Interviewer: A tryptophan sits just ahead of a closely spaced pair of cysteines in our target, thioredoxin domain 2 from Prochlorococcus. The binder is a nanobody, numbered sequentially along its chain.

The target sequence is: MKRLLITLLAFLTFPNVYSSHLNNQRKFIVTSESTKESIELAKYLKNNGVVKYSAYWCPNCLNQSELFGKQAYSELNVVECARDSLDSQTQLCIDKKIKGFPTWEINGRLILGVLSLKELSKLTGFKN

The starting nanobody is: EVQLVESGGGLVQPGGSLRLSCAASGFYIFFERMSWVRQAPGKGLEWVSYIAGDPDYTNYADSVKGRFTISRDNSKNTLYLQMNSLRAEDTASYYCARDYGSPHNYDVWGQGTLVTVSS

Predicted starting complex, target first:
């Protein structure tokens, strides 16, 4: 009964349920420029196993990325949690019990929120 | 056993309000873009609203802007549609759906809940 109704609605509504409308534009775009120091910090964070858990539709995730700038941000280990992104690793986010965005994983601890580059440096021991 | 179950529909007078609920099981709505879609008697499907994230990245069809509010409670894995200032043309079966983005890719649907706006 319930399943039959669901099946009929699926047929009636979208002839292309799994169409190419899931596009690659499911990413936010970082526009600010990086400094040499922000690039060095980003590489250091990646090399020390730091992860940013992120979702493309999250404004604070974009704000966090803009603190780094586009060059530095590309050096980070960023996990996309939104399921409708082509690059998503949603199962990892579930397994890590991510409850909000952005969330930083530093030495196995989860820290929710936007962190300044100075705060990230302090938390990880990065030397200016 | 991914499932969506709508509730909260009914008969309401013009100008009235209703709140629809959509309980999800088998997946976490926190990571999903979720939509409400409606179908008036004898008509095609009309997208109503979507929400992604928490608190909200929301959008609405022009026909409902300012009157309808989509929300969700991730701790209850439940999607909501608050419908205010209801009009006769809002009479429809309302469905929640798991959304794959631009704007016609839905892979999980609820059974729907009927909203009738009549004096």
């Amino acid at each position: 009964m319930k399943r039959l109704l669901i099946t009929l609605l699926a047929f009636l509504t979208f002839p292309n349920v799994y169409s190419s409308h899931l596009n690659n534009q499911r990413k936010f775009i970082v526009t600010s420029e990086s400094t040499k120091e922000s690039i060095e910090l980003a590489k250091y964070l990646k090399n020390n196993g730091v992860v940013k858990y992120s979702a493309y539709w999250c404004p604070n995730c974009l704000n966090q990325s803009e603190l780094f700038g586009k060059q530095a941000y590309s050096e980070l280990n960023v996990v996309e949690c939104a399921r409708d992104s082509l690059d998503s690793q949603t199962q990892l986010c579930i397994d890590k019990k991510i409850k909000g965005f952005p969330t930083w994983e530093i030495n196995g601890r989860l820290i929710l929120g936007v962190l300044s580059l100075k705060e990230l440096s302090k938390l990880t021991g990065f030397k200016n | 056993e991914v499932q969506l179950v709508e509730s909260g529909g009914g008969l309401v007078q013009p100008g009235g309000s209703l709140r629809l609920s959509c309980a999800a099981s088998g997946f976490y709505i926190f990571f999903e873009r979720m939509s409400w879609v409606r179908q008036a008697p004898g008509k095609g499907l009309e997208w109503v609203s979507y929400i992604a994230g928490d608190p909200d990245y929301t959008n609405y069809a022009d026909s409902v802007k300012g009157r309808f509010t989509i929300s969700r409670d991730n701790s209850k894995n439940t999607l909501y549609l608050q419908m205010n200032s209801l009009r006769a043309e809002d009479t429809a079966s309302y469905y929640c759906a798991r959304d794959y983005g631009s704007p016609h890719n839905y892979d999980v649907w609820g059974q729907g809940t009927l909203v009738t706006v009549s004096s």

How should we read what follows?

Designer: Every structure and binding effect here is a model's prediction, and experiments might show otherwise. The starting nanobody has no reliably placed binding position, and it is our first working design.

Interviewer: What does F30G do in the binder's CDR1?

Designer: It scores below the start. Glycine removes an aromatic side chain and loosens the backbone, but neither version docks convincingly, so contacts cannot explain the result.

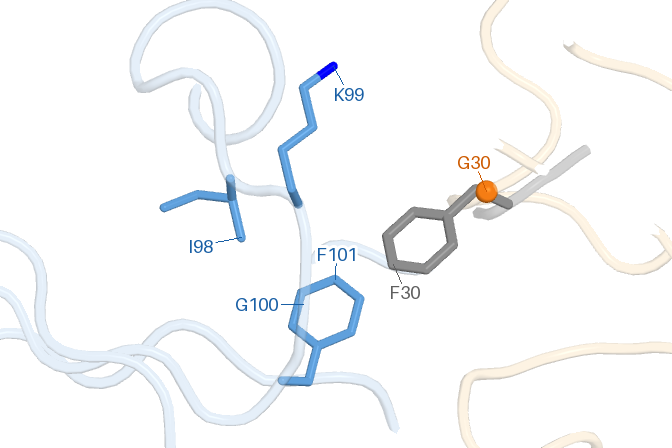
F30G near target Ile98, Lys99, Gly100 and Phe101, with the old side chain in gray, the new in orange and target residues in blue. Dashes in these pictures mark polar contacts in a single prediction; the text goes by what most predictions agree on, which may be fewer bonds.

Interviewer: And F30N at the same position?

Designer: The predicted effect is negative too. Placement stays uncertain, though both replacements give up hydrophobic surface, which may matter here.

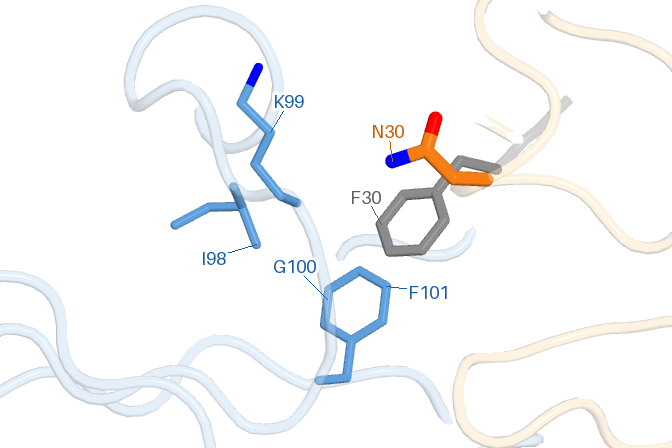
F30N near target Ile98, Lys99, Gly100 and Phe101.

Interviewer: What about R33H in CDR1 together with Y57I in CDR2?

Designer: The pair is predicted to bind worse. The binder gives up a long, positive side chain and an aromatic ring, and with no dependable pose, neither replacement can be singled out.

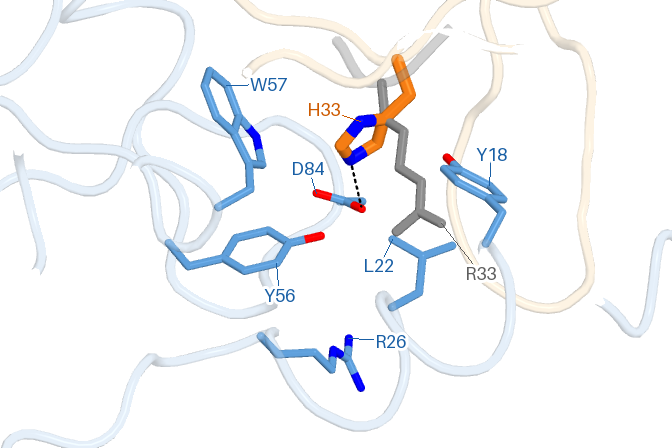
R33H near target Tyr18, Leu22, Arg26, Tyr56, Trp57 and Asp84.

Interviewer: How does N105Y fare in CDR3?

Designer: It scores below the start. A large ring replaces a small amide without giving the nanobody a settled place on the target.

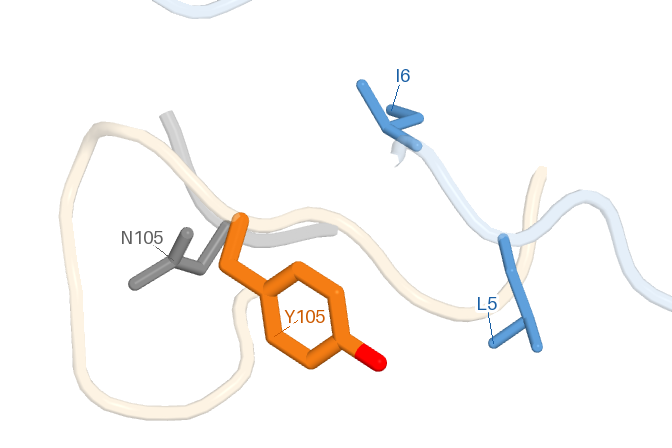
N105Y near target Leu5 and Ile6, with the old binder overlaid on the new pose.

Interviewer: And Y57L?

Designer: Its predicted effect is negative. Leucine keeps the binder position hydrophobic but lacks the ring and hydroxyl; the docking is too uncertain to say whether either matters.

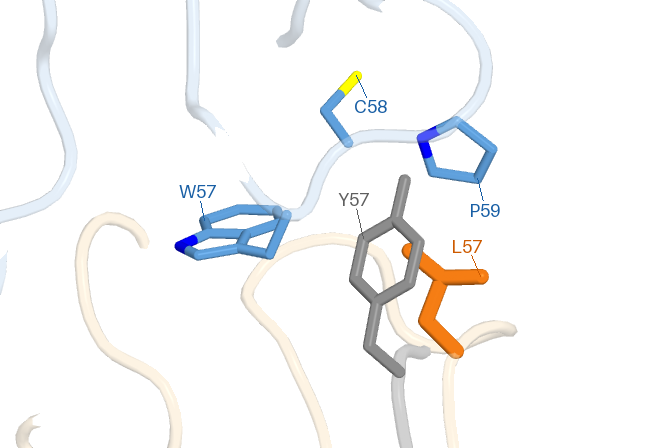
Y57L near target Trp57, Cys58 and Pro59.

Interviewer: What comes of R33W?

Designer: That design is predicted to bind worse. Tryptophan trades a flexible, charged side chain for rigid bulk, and there are still no trustworthy contacts to compare.

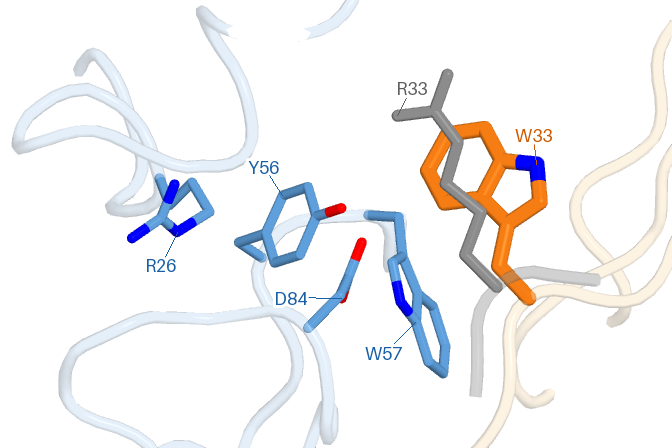
R33W near target Arg26, Tyr56, Trp57 and Asp84.

Interviewer: And D54L in CDR2?

Designer: It scores below the start, which remains the working design. Exchanging this acid for a branched hydrocarbon leaves the pose unresolved.

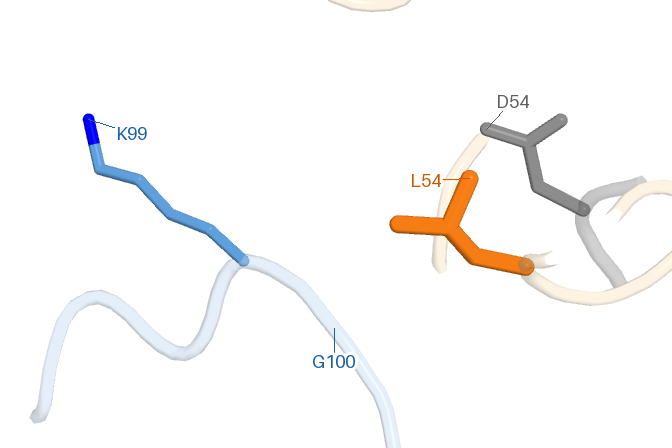
D54L near target Lys99 and Gly100.

Interviewer: What does F30L do?

Designer: The predicted effect is positive, and it becomes the working design. A definite pose appears, with binder Leu30 against target Lys99 and Phe101. Since glycine and asparagine fall below phenylalanine while leucine rises above it, this spot probably suits a medium-sized hydrophobic group.

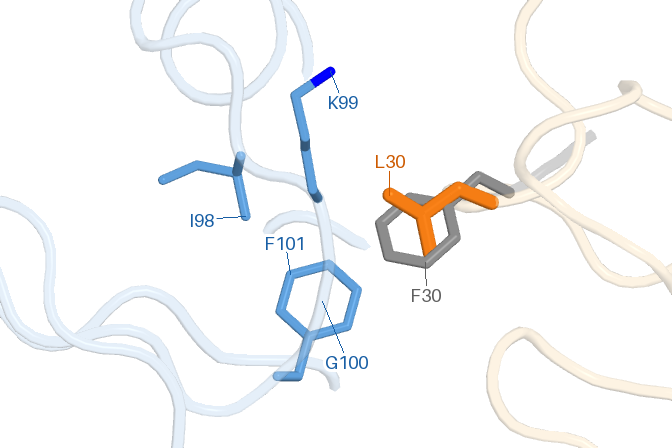
F30L near target Ile98, Lys99, Gly100 and Phe101.

Interviewer: With Leu30 in place, what about D54S?

Designer: It is predicted to bind better and is kept. Binder Asp54 only grazes target Trp57. In a shifted pose, Ser54 hydrogen-bonds to the backbone of target Lys99, and its own backbone pairs with that of target Phe101. Binder Tyr57 loses contact with target Trp57, but a small polar residue apparently lets CDR2 approach the target's main chain.

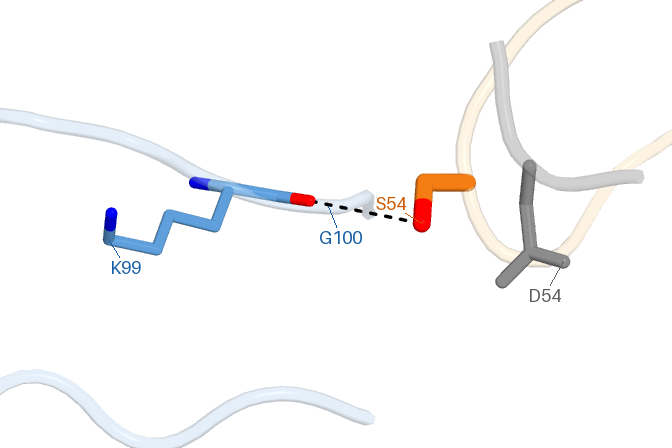
D54S near target Lys99 and Gly100, with the old binder overlaid on the new pose.

Interviewer: And P55D next door?

Designer: This step scores below the working design. Binder Pro55 lightly brushes target Asn60 and Phe101, whereas aspartate holds no lasting contact. The pose moves and binder Ser54 loses its backbone bond to Phe101, suggesting that proline's rigidity positions its neighbour.

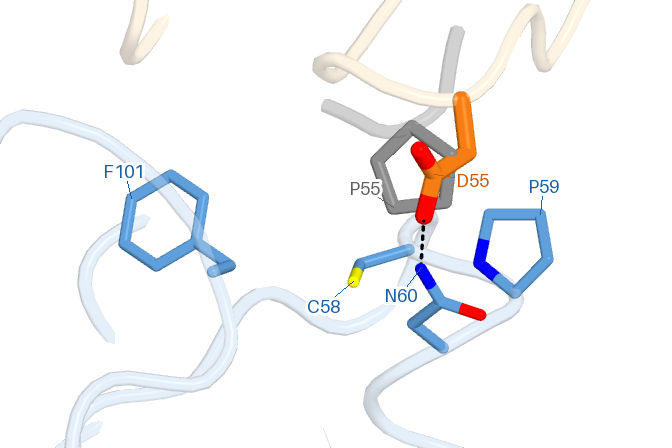
P55D near target Cys58, Pro59, Asn60 and Phe101, with the old binder overlaid on the new pose.

Interviewer: How does H104Y in CDR3 turn out?

Designer: The predicted effect is strongly negative. Binder His104 has no stable partner, while tyrosine rests against target Val17 and the altered pose brings binder Trp109 onto target Ile6. These gains do not explain the drop, but they show that added contacts need not mean a better design.

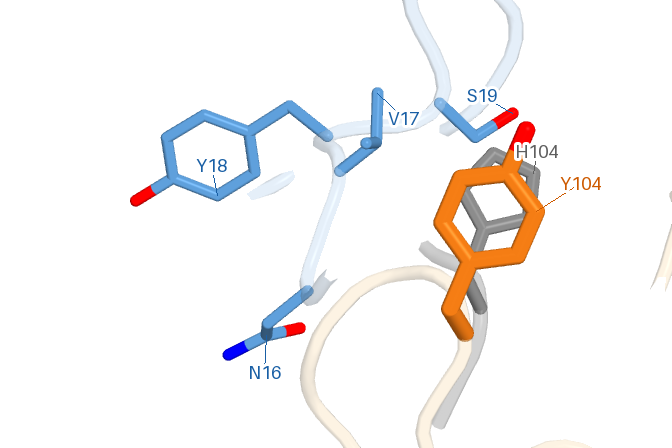
H104Y near target Asn16, Val17, Tyr18 and Ser19, with the old binder overlaid on the new pose.

Interviewer: What about A52L in CDR2?

Designer: It is predicted to bind far worse. Binder Ala52 lies against target Trp57; leucine reaches both Trp57 and Tyr56, but the nanobody shifts. Binder Ser54 loses its backbone bond to target Phe101, binder Tyr28 leaves target Ile94, and binder Tyr57 leaves target Cys58. Binder Ser54 now touches target Trp57, and binder Arg33 meets target Asp84 while also nearing the like-charged target Arg26. There seems to be too little room for leucine.

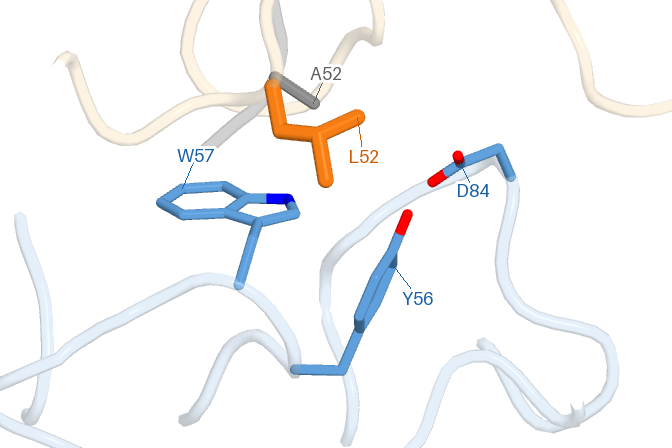
A52L near target Tyr56, Trp57 and Asp84, with the old binder overlaid on the new pose.

Interviewer: And D99G in CDR3?

Designer: It scores above the working design and takes its place. Binder Asp99 hardly reaches target Arg83 and Asp84, whereas Gly99 hydrogen-bonds to Arg83 through its backbone. As the pose adjusts, binder Pro103 meets target Tyr18 and binder Tyr57 leaves target Cys58. Removing an acid near Asp84 may ease repulsion and let the loop come closer.

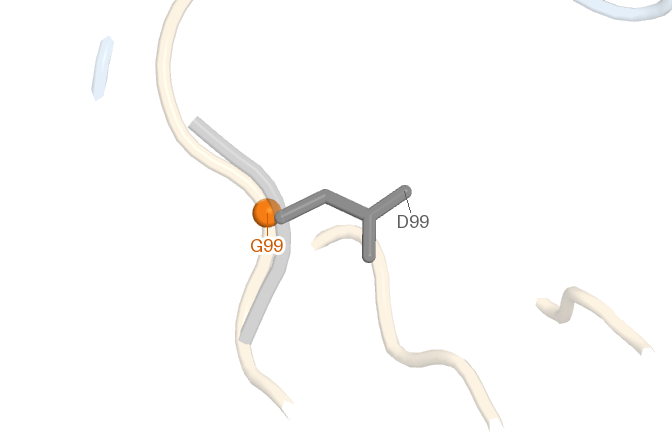
D99G with the old binder overlaid on the new pose and no target residue near enough to draw.

Interviewer: What happens if S54D restores the original residue there?

Designer: The predicted effect is negative, so serine stays. Aspartate merely skims target Phe101, losing both hydrogen bonds to the target's main chain, and the shift takes binder Pro103 off target Tyr18. Serine is thus favoured over aspartate in two backgrounds.

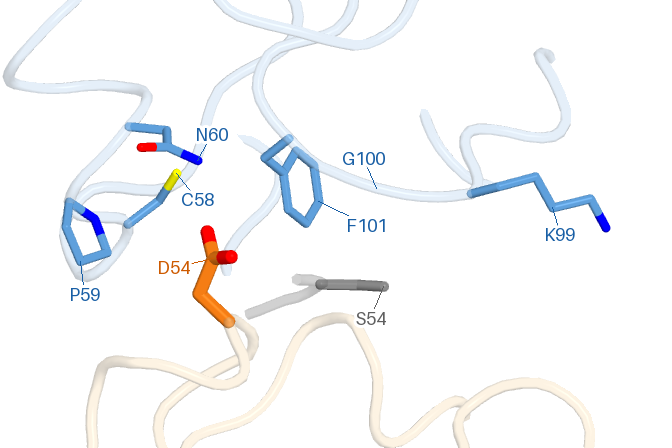
S54D near target Cys58, Pro59, Asn60, Lys99, Gly100 and Phe101.

Interviewer: And Y28I combined with P55V?

Designer: Together they score below the working design. Binder Ile28 touches target Ile94 as tyrosine does, but Val55 loses proline's light contacts. The pose moves, and binder Ser54 loses both hydrogen bonds. That resembles P55D, though this step cannot separate the two replacements.

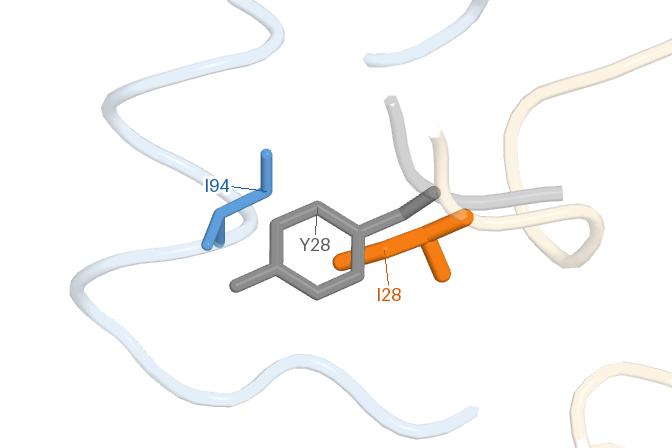
Y28I near target Ile94.

Interviewer: What does P55I do alone?

Designer: It is predicted to bind worse. Isoleucine finds no steady partner, and although binder Tyr50 gains contact with target Leu22, both Ser54 hydrogen bonds disappear again. Charged and hydrophobic replacements alike disturb that neighbour, which points to proline shaping the loop.

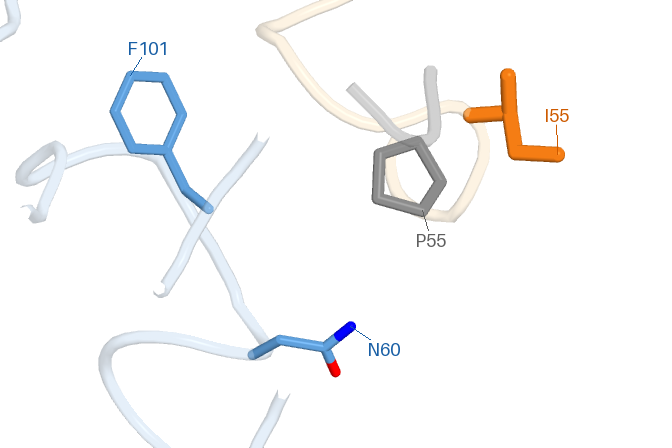
P55I near target Asn60 and Phe101.

Interviewer: How about N59I in CDR2 with G99A?

Designer: The predicted effect is positive, and both are kept. Binder Asn59 touches target Val17, while Ile59 lies against target Tyr18, a plausible hydrophobic match. Binder Ala99 retains the backbone bond to target Arg83. In the shifted pose, binder Arg33 gains hydrogen bonds to the backbones of target His21 and Asn23 and contact with target Tyr56. Binder Trp47 and His104 leave target Phe14, and binder Pro103 leaves Tyr18. Neither replacement can take the credit alone.

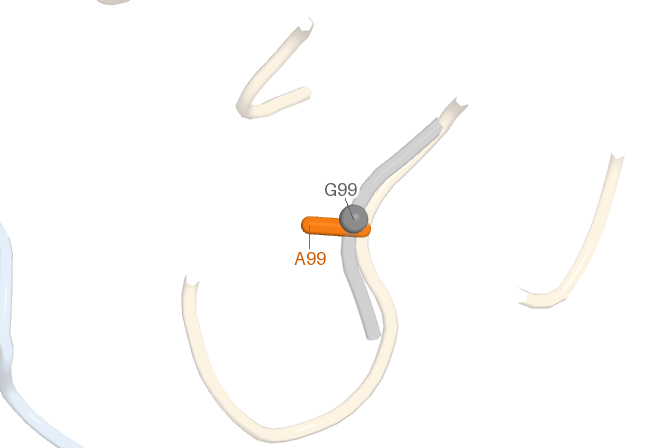
G99A with the old binder overlaid on the new pose and no target residue near enough to draw.

Interviewer: Which design comes out best overall?

Designer: That one, carrying F30L, D54S, N59I and D99A relative to the start. It is predicted to bind far better than the starting nanobody, with a confidently modelled interface.

Its sequence is: EVQLVESGGGLVQPGGSLRLSCAASGFYILFERMSWVRQAPGKGLEWVSYIAGSPDYTIYADSVKGRFTISRDNSKNTLYLQMNSLRAEDTASYYCARAYGSPHNYDVWGQGTLVTVSS

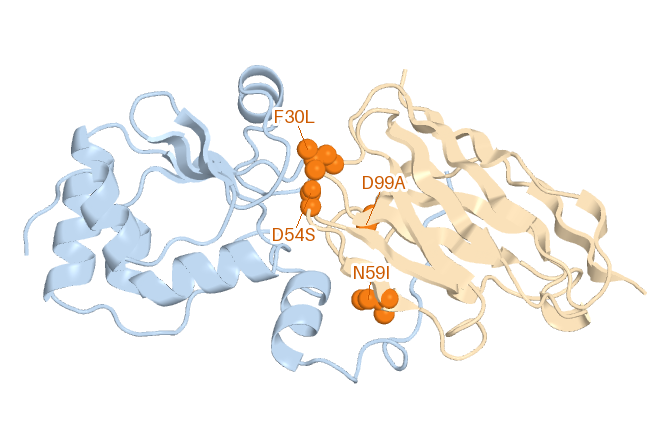
The whole final complex, with the target in pale blue, the binder in pale orange and side chains that differ from the start as orange spheres.

Interviewer: So what does this target want from a binder?

Designer: The predictions favour hydrophobic cover around target Ile94 and Phe101. Binder Phe31 contacts both, along with target Cys81, Thr90 and Cys93, flanked by binder Tyr28 and the medium-sized Leu30. On the helix bearing target Val17, Tyr18 and His21, binder Tyr50, Tyr57 and Ile59 supply rings and hydrocarbon.

They also favour complementary charges. Target Arg83 forms salt bridges with binder Glu32 and Asp107, despite binder Arg98 nearby. Target Asp84 pairs with binder Arg33, which also contacts target Tyr56 and Trp57. Several of these binder residues are never varied alone, so their roles rest on the modelled structure.

Where the chains come close, the predictions favour small binder residues: alanine at 52 against target Trp57, serine at 54 with Pro55 beside it, and alanine or glycine at 99. They disfavour extra bulk at 52, tyrosine at 104, aspartate at 54 or 99, and replacements of Pro55 that cost Ser54 its hold on the target's backbone.